# Mutating a nanobody against bovine sperm acrosome membrane-associated protein 4

The surface this nanobody covers on bovine sperm acrosome membrane-associated protein 4 combines hydrophobic side chains on β-strands with loops bearing acidic residues and a methionine. All structures and outcomes here are predictions, with no measured affinities behind them.

Target: VKDCVFCELTDSTSCPGTSMRCGDDEDCFTGHGVAPGVGPIINKGCVHATSCGHEEPINYMGVTYSLTTNCCTGHMCN

Starting nanobody: QVQLQESGGGLVQPGGSLRLSCAASGYTISERAMNWVRQAPGEGREWVSGIAGGGGRTYYADSVKGRFTIARDNVKNTLYLLMDSLKSDDTAVYYCARQALYYRSGREYDYWGQGTQVTVSS

Backbone model:
């Protein structure tokens, strides 16, 4: 059983989060979202390993960001 | 079994006020970011306001800033939108929607209510 840091999408400069339990086919991730003219967003959690490295649009509080998911494989590595 | 149910819409004159409610069940409303989104006839969705999970920082579209207030009541597990100084342009179906977790859904909102109609006309 692998644990990862979890935090919901935020535009704060930090994302301290809590521990969440992840499935055997999941990795820890940190998501980094950018959009023109606004500061970045960040989130953390577990994602199915096949989703790592993906970039996708996500709306947060009225702004569409390009969110990139970066994965790591260790306990609480994110 | 997450459910969101809006209420409080109606017909109101320009300059009037309404309070919309969104009762949440199946989760604790303060744990997740929540949004109000509206859709006028023949138009796409327009994000109106949001409130972050946890500490509850609030956000507003420029078109409603200063007139609308988002709030939540954690005891009643209910989200509110207080609408003042209503204009004909505010006429729409208003939905509450829960911010999706990126890793779980791939969509910006994972649950929606059925919507409540707000009509502003003289």

Numbering runs sequentially along each chain, not by an antibody scheme. Initially, the binder's CDR3 residues Leu101, Tyr102 and Tyr103 cover a patch that includes target Phe6, Phe29 and Leu67. Binder Trp47 and Tyr59 lie against target Met61.

Each candidate is made from the parent, meaning the best design so far, and compared with it.

## A52D, G55T and E108Q

In CDR2, Ala52 grazes target Tyr60 and Met61, while Gly55 has no consistent partner. CDR3's Glu108 rests on target Asn59.

Predicted affinity falls sharply, and no reliable pose emerges. A carboxylate may be costly beside those hydrophobic side chains, though any of the mutations could contribute.

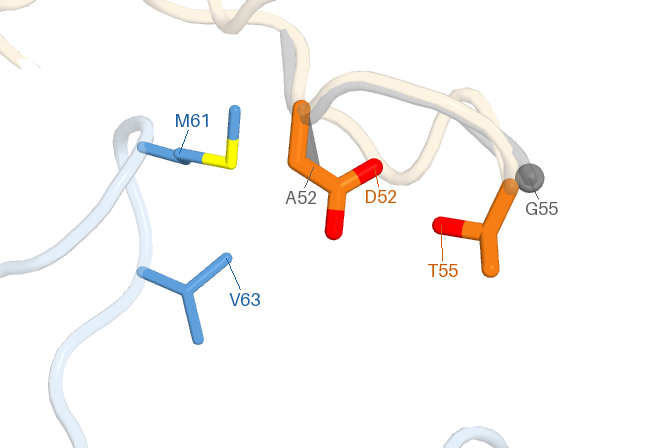
A52D and G55T near target Met61 and Val63, with the old binder overlaid on the new pose (old side chains gray, new ones orange, target residues blue). Throughout, dashed lines are the polar contacts of just the one model drawn; the discussion ignores those that don't recur across predictions.

## A100G and L101F

Both mutations sit in CDR3, where Ala100 makes no lasting contact and Leu101 lies against target Phe6 and Glu8.

The candidate ranks about level, so the parent stays. Phe101 keeps Phe6 but not Glu8, and binder Tyr102 trades target Phe29 for Pro57. The gains and losses may cancel.

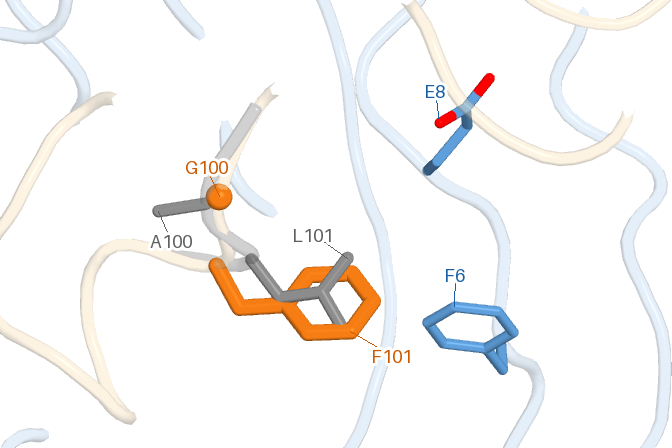
L101F and A100G with target Phe6 and Glu8.

## A52L, Y103R and R104G

Binder Ala52 skims target Tyr60 and Met61, and Tyr103 nestles among target Phe6, Met20, Phe29 and Cys46. Its neighbour Arg104 has no regular partner.

The set is predicted to be harmless but is not adopted. Leu52 packs against Tyr60 and Met61, and Arg103 forms a salt bridge with target Glu26, perhaps offsetting the lost aromatic packing.

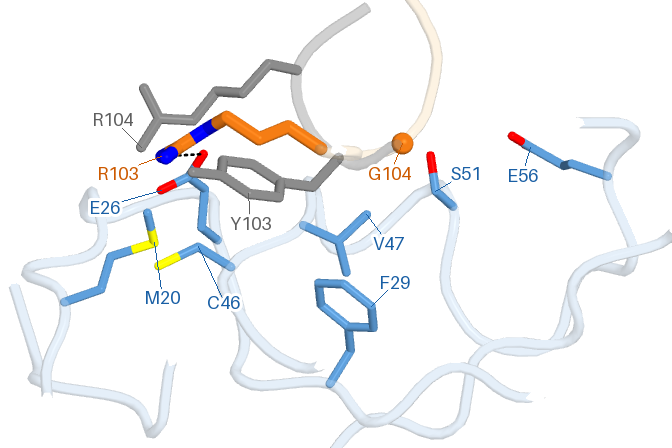
Y103R and R104G with target Met20, Glu26, Phe29, Cys46 and Glu56.

## A52G and E108Q

This candidate removes the methyl of binder Ala52, near target Tyr60 and Met61, and neutralizes Glu108, which touches target Asn59.

It ranks lower and has no dependable pose. Glycine may loosen CDR2 or leave a gap, but its effect cannot be separated from that of E108Q.

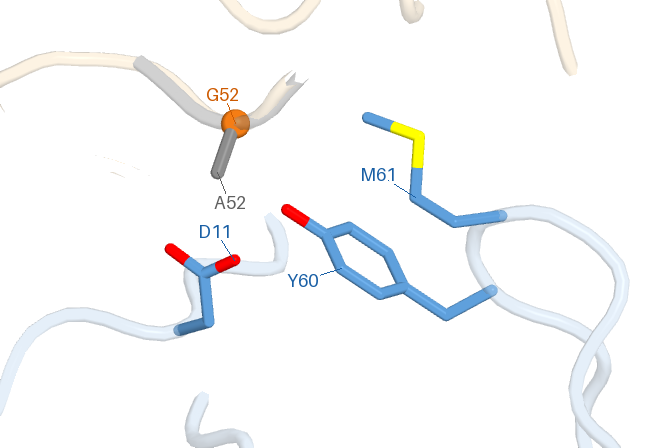
A52G near target Asp11, Tyr60 and Met61, with the old binder overlaid on the new pose.

## I51Y and G106K

CDR2's Ile51 brushes target Met61, and CDR3's Gly106 brushes target Glu56.

Predicted affinity hardly moves, and the parent is retained. Tyr51 still only skims Met61 and Lys106 finds no stable partner, suggesting that neither larger side chain adds much interface.

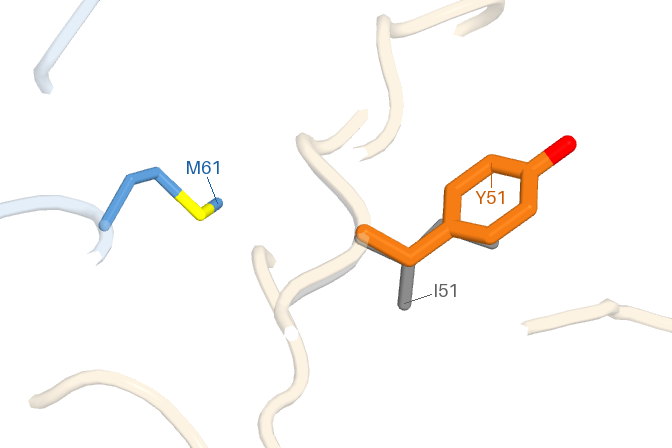
I51Y beside target Met61.

## G50F, Q99D and L101N

CDR2's Gly50 lightly touches target Met61. In CDR3, Gln99 hydrogen-bonds to the backbone of target Asn59, and Leu101 covers target Phe6 and Glu8.

These mutations are expected to hurt badly, and no credible pose remains. Phenylalanine could crowd Met61, aspartate cannot donate a hydrogen bond as glutamine can, and asparagine is a poor partner for Phe6.

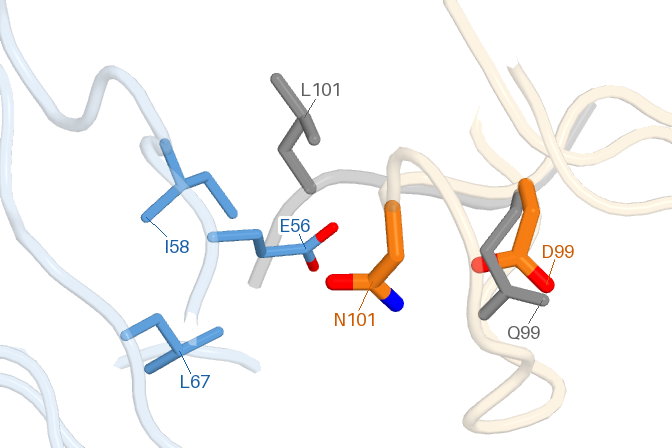
L101N and Q99D near target Glu56, Ile58 and Leu67, with the old binder overlaid on the new pose.

## G50M, Q99H and Y103F

Binder Gly50 borders target Met61, Gln99 bonds to the target backbone at Asn59, and Tyr103 occupies the hydrophobic patch around target Phe29.

The candidate is far inferior by the score and cannot be placed reliably. Y103F removes only a hydroxyl, so bulk at position 50 or the loss of Gln99 seems the likelier cause.

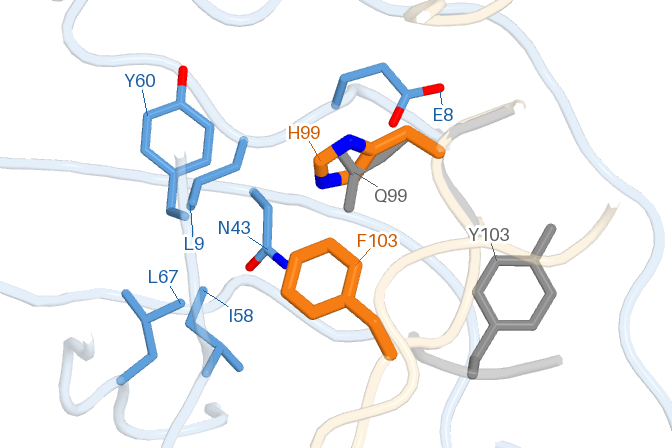
Y103F and Q99H near target Leu9, Ile58, Tyr60 and Leu67, with the old binder overlaid on the new pose.

## N35L and G50Y

CDR1's Asn35 and CDR2's Gly50 both make glancing contact with target Met61.

Predicted affinity falls steeply, with no trustworthy pose. Every large residue tried at position 50 accompanies a large drop, which suggests that Met61 needs this space, although none is tested alone.

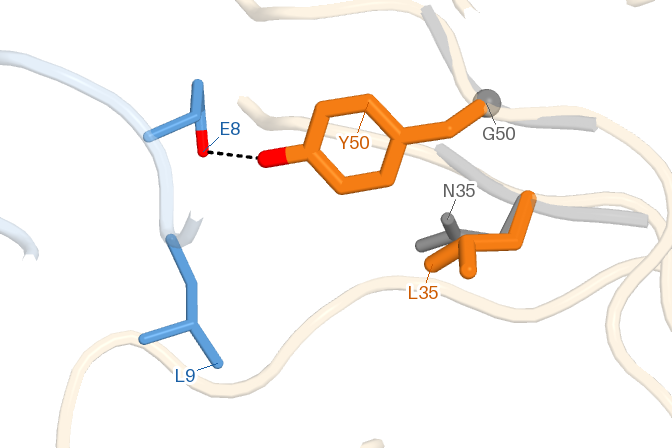
G50Y and N35L near target Glu8 and Leu9, with the old binder overlaid on the new pose.

## E31L and L101V

CDR1's Glu31 just reaches target Glu8, while binder Leu101 leans on both that residue and target Phe6.

The pair is predicted to be harmful, and the pose becomes uncertain. The shorter valine or an exposed Leu31 might be responsible, but the contacts cannot settle it.

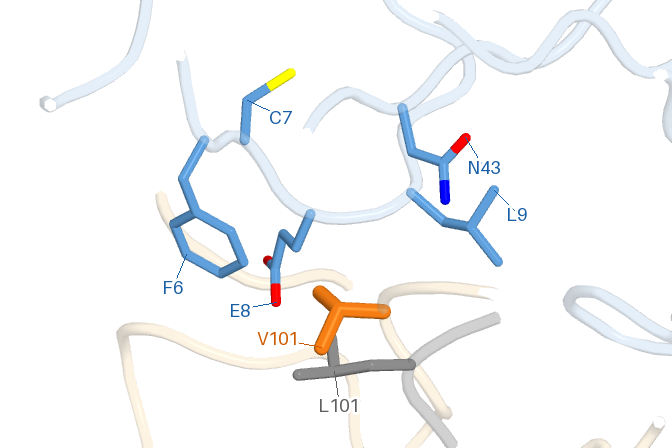
L101V with target Phe6, Glu8, Leu9 and Asn43.

## G54R and R104G

Neither CDR2's Gly54 nor CDR3's Arg104 touches the target consistently.

This candidate ranks higher and becomes the parent. Arg54 grazes target Pro16, Gly104 grazes target Glu56, and binder Tyr102 leaves target Phe29. Such faint new contacts do not explain the gain, though glycine may let CDR3 settle differently.

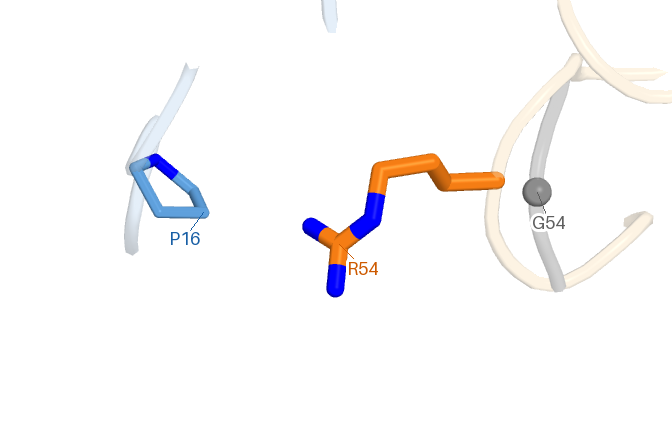
G54R near target Pro16, with the old binder overlaid on the new pose.

## L101V and E108Q

Binder Leu101 sits against target Phe6 and Glu8, and Glu108 against target Asn59.

The ranking is essentially unchanged, so the parent stands. Val101 retains only Phe6, Gln108 adds a hydrogen bond to the Asn59 backbone, and binder Arg54 bonds to target Ser12 and Ser14. These polar contacts may compensate for reduced packing.

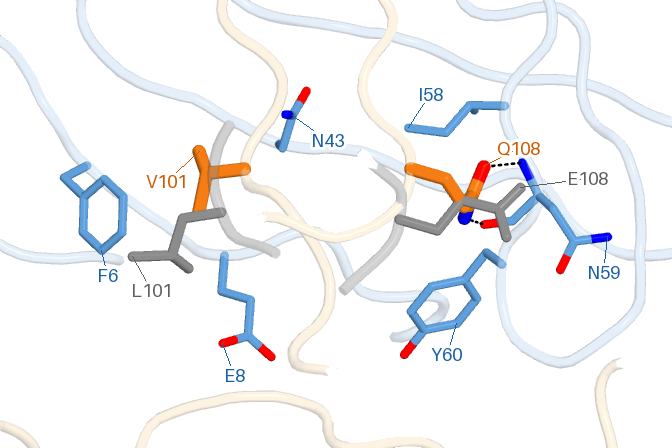
L101V and E108Q with target Phe6, Glu8 and Asn59.

## E31D, R57K and E108Q

Binder Glu31 skirts target Glu8, CDR2's Arg57 forms a salt bridge with target Asp11, and Glu108 lies on target Asn59.

Predicted affinity rises, and all three mutations carry forward. Asp31 stays peripheral, Lys57 preserves the bridge, and Gln108 hydrogen-bonds to Asn59. Binder Tyr103 also packs against target Cys46 again. The new bond may help, but E108Q also appears in level and lower-ranked candidates, so it cannot take sole credit.

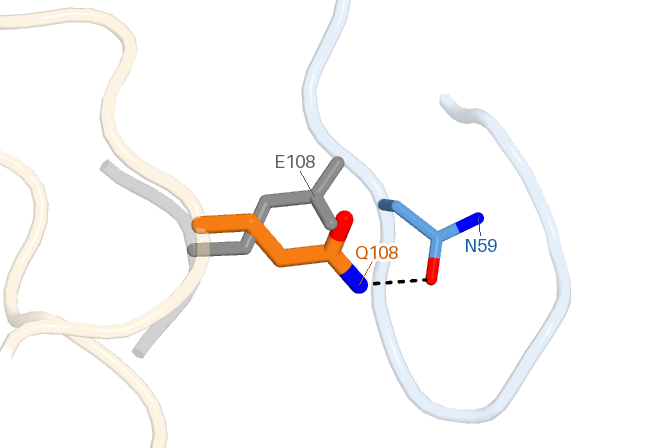
E108Q beside target Asn59.

## D31T and Y102R

Binder Asp31 has marginal contact with target Glu8. Tyr102 hydrogen-bonds to target Glu56 and lies across target Ile58 and Leu67.

The candidate ranks far lower. Thr31 remains marginal, while Arg102 meets target Phe29 and bonds to Thr69. The salt bridges from binder Arg32 to target Glu8 and from Lys57 to target Asp11 disappear. Placing a charge on the hydrophobic patch plausibly shifts the wider interface.

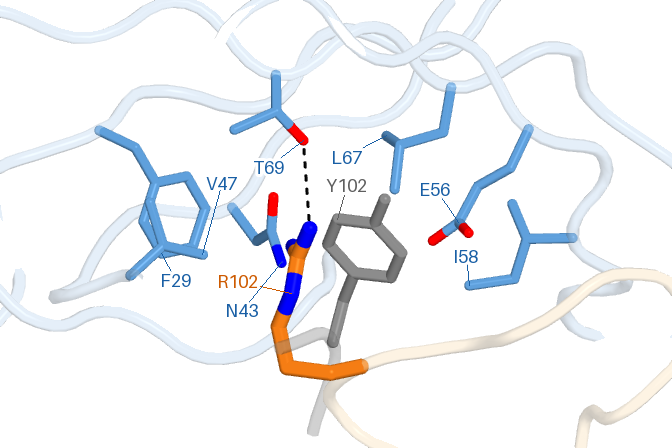
Y102R with target Phe29, Glu56, Ile58, Leu67 and Thr69.

## A33V and Q108S

CDR1's Ala33 hydrogen-bonds through its backbone to target Glu8. Binder Gln108 both touches and bonds to target Asn59.

The pair is superior by the score and is kept. Val33 preserves the bond and adds packing against target Glu8 and Tyr60, while Ser108 bonds to the Asn59 backbone. A snugger fit may outweigh losses that include binder Lys57's salt bridge, though neither mutation is isolated.

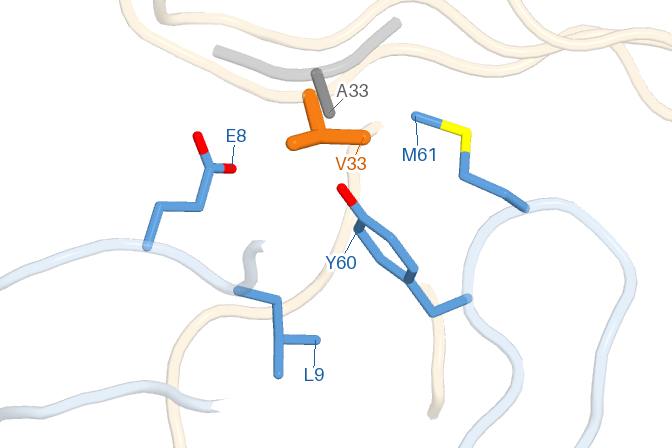
A33V with target Glu8, Leu9, Tyr60 and Met61.

## What this target wants from a binder

The best design carries E31D, A33V, G54R, R57K, R104G and E108S. It ranks far higher than the start, and its interface is predicted with moderate confidence.

Final nanobody: QVQLQESGGGLVQPGGSLRLSCAASGYTISDRVMNWVRQAPGEGREWVSGIAGRGGKTYYADSVKGRFTIARDNVKNTLYLLMDSLKSDDTAVYYCARQALYYGSGRSYDYWGQGTQVTVSS

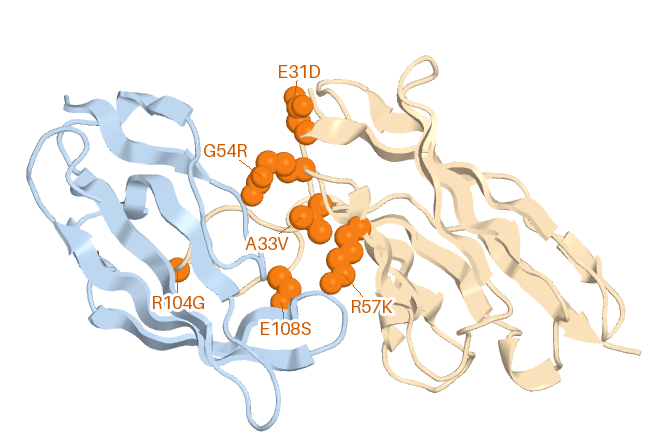
The final complex, with the target pale blue, the binder pale orange and side chains that differ from the start as orange spheres.

Around target Glu8, the predictions favor a salt bridge from binder Arg32, a compact hydrophobic residue at position 33, and a nonpolar one at 101 that reaches target Phe6. Nearby, binder Arg54 rests on target Pro16. Target Met61 is held by the binder's aromatic Trp47 and Tyr59, and the latter also bonds to target Asp11.

Along the target strand bearing Glu56 and Asn59, they favor neutral hydrogen-bonding groups. Binder Gln99, Ser108 and Tyr109 engage Asn59, while the backbones of Gly104 and Gly106 engage Glu56. Binder Tyr103 covers target Glu56 and Leu67, although arginine is tolerated there in one combination.

The predictions disfavor bulk at binder position 50, aspartate or glycine at 52, aspartate or histidine at 99, asparagine at 101 and arginine at 102. Each warning is an inference, because every candidate combines mutations.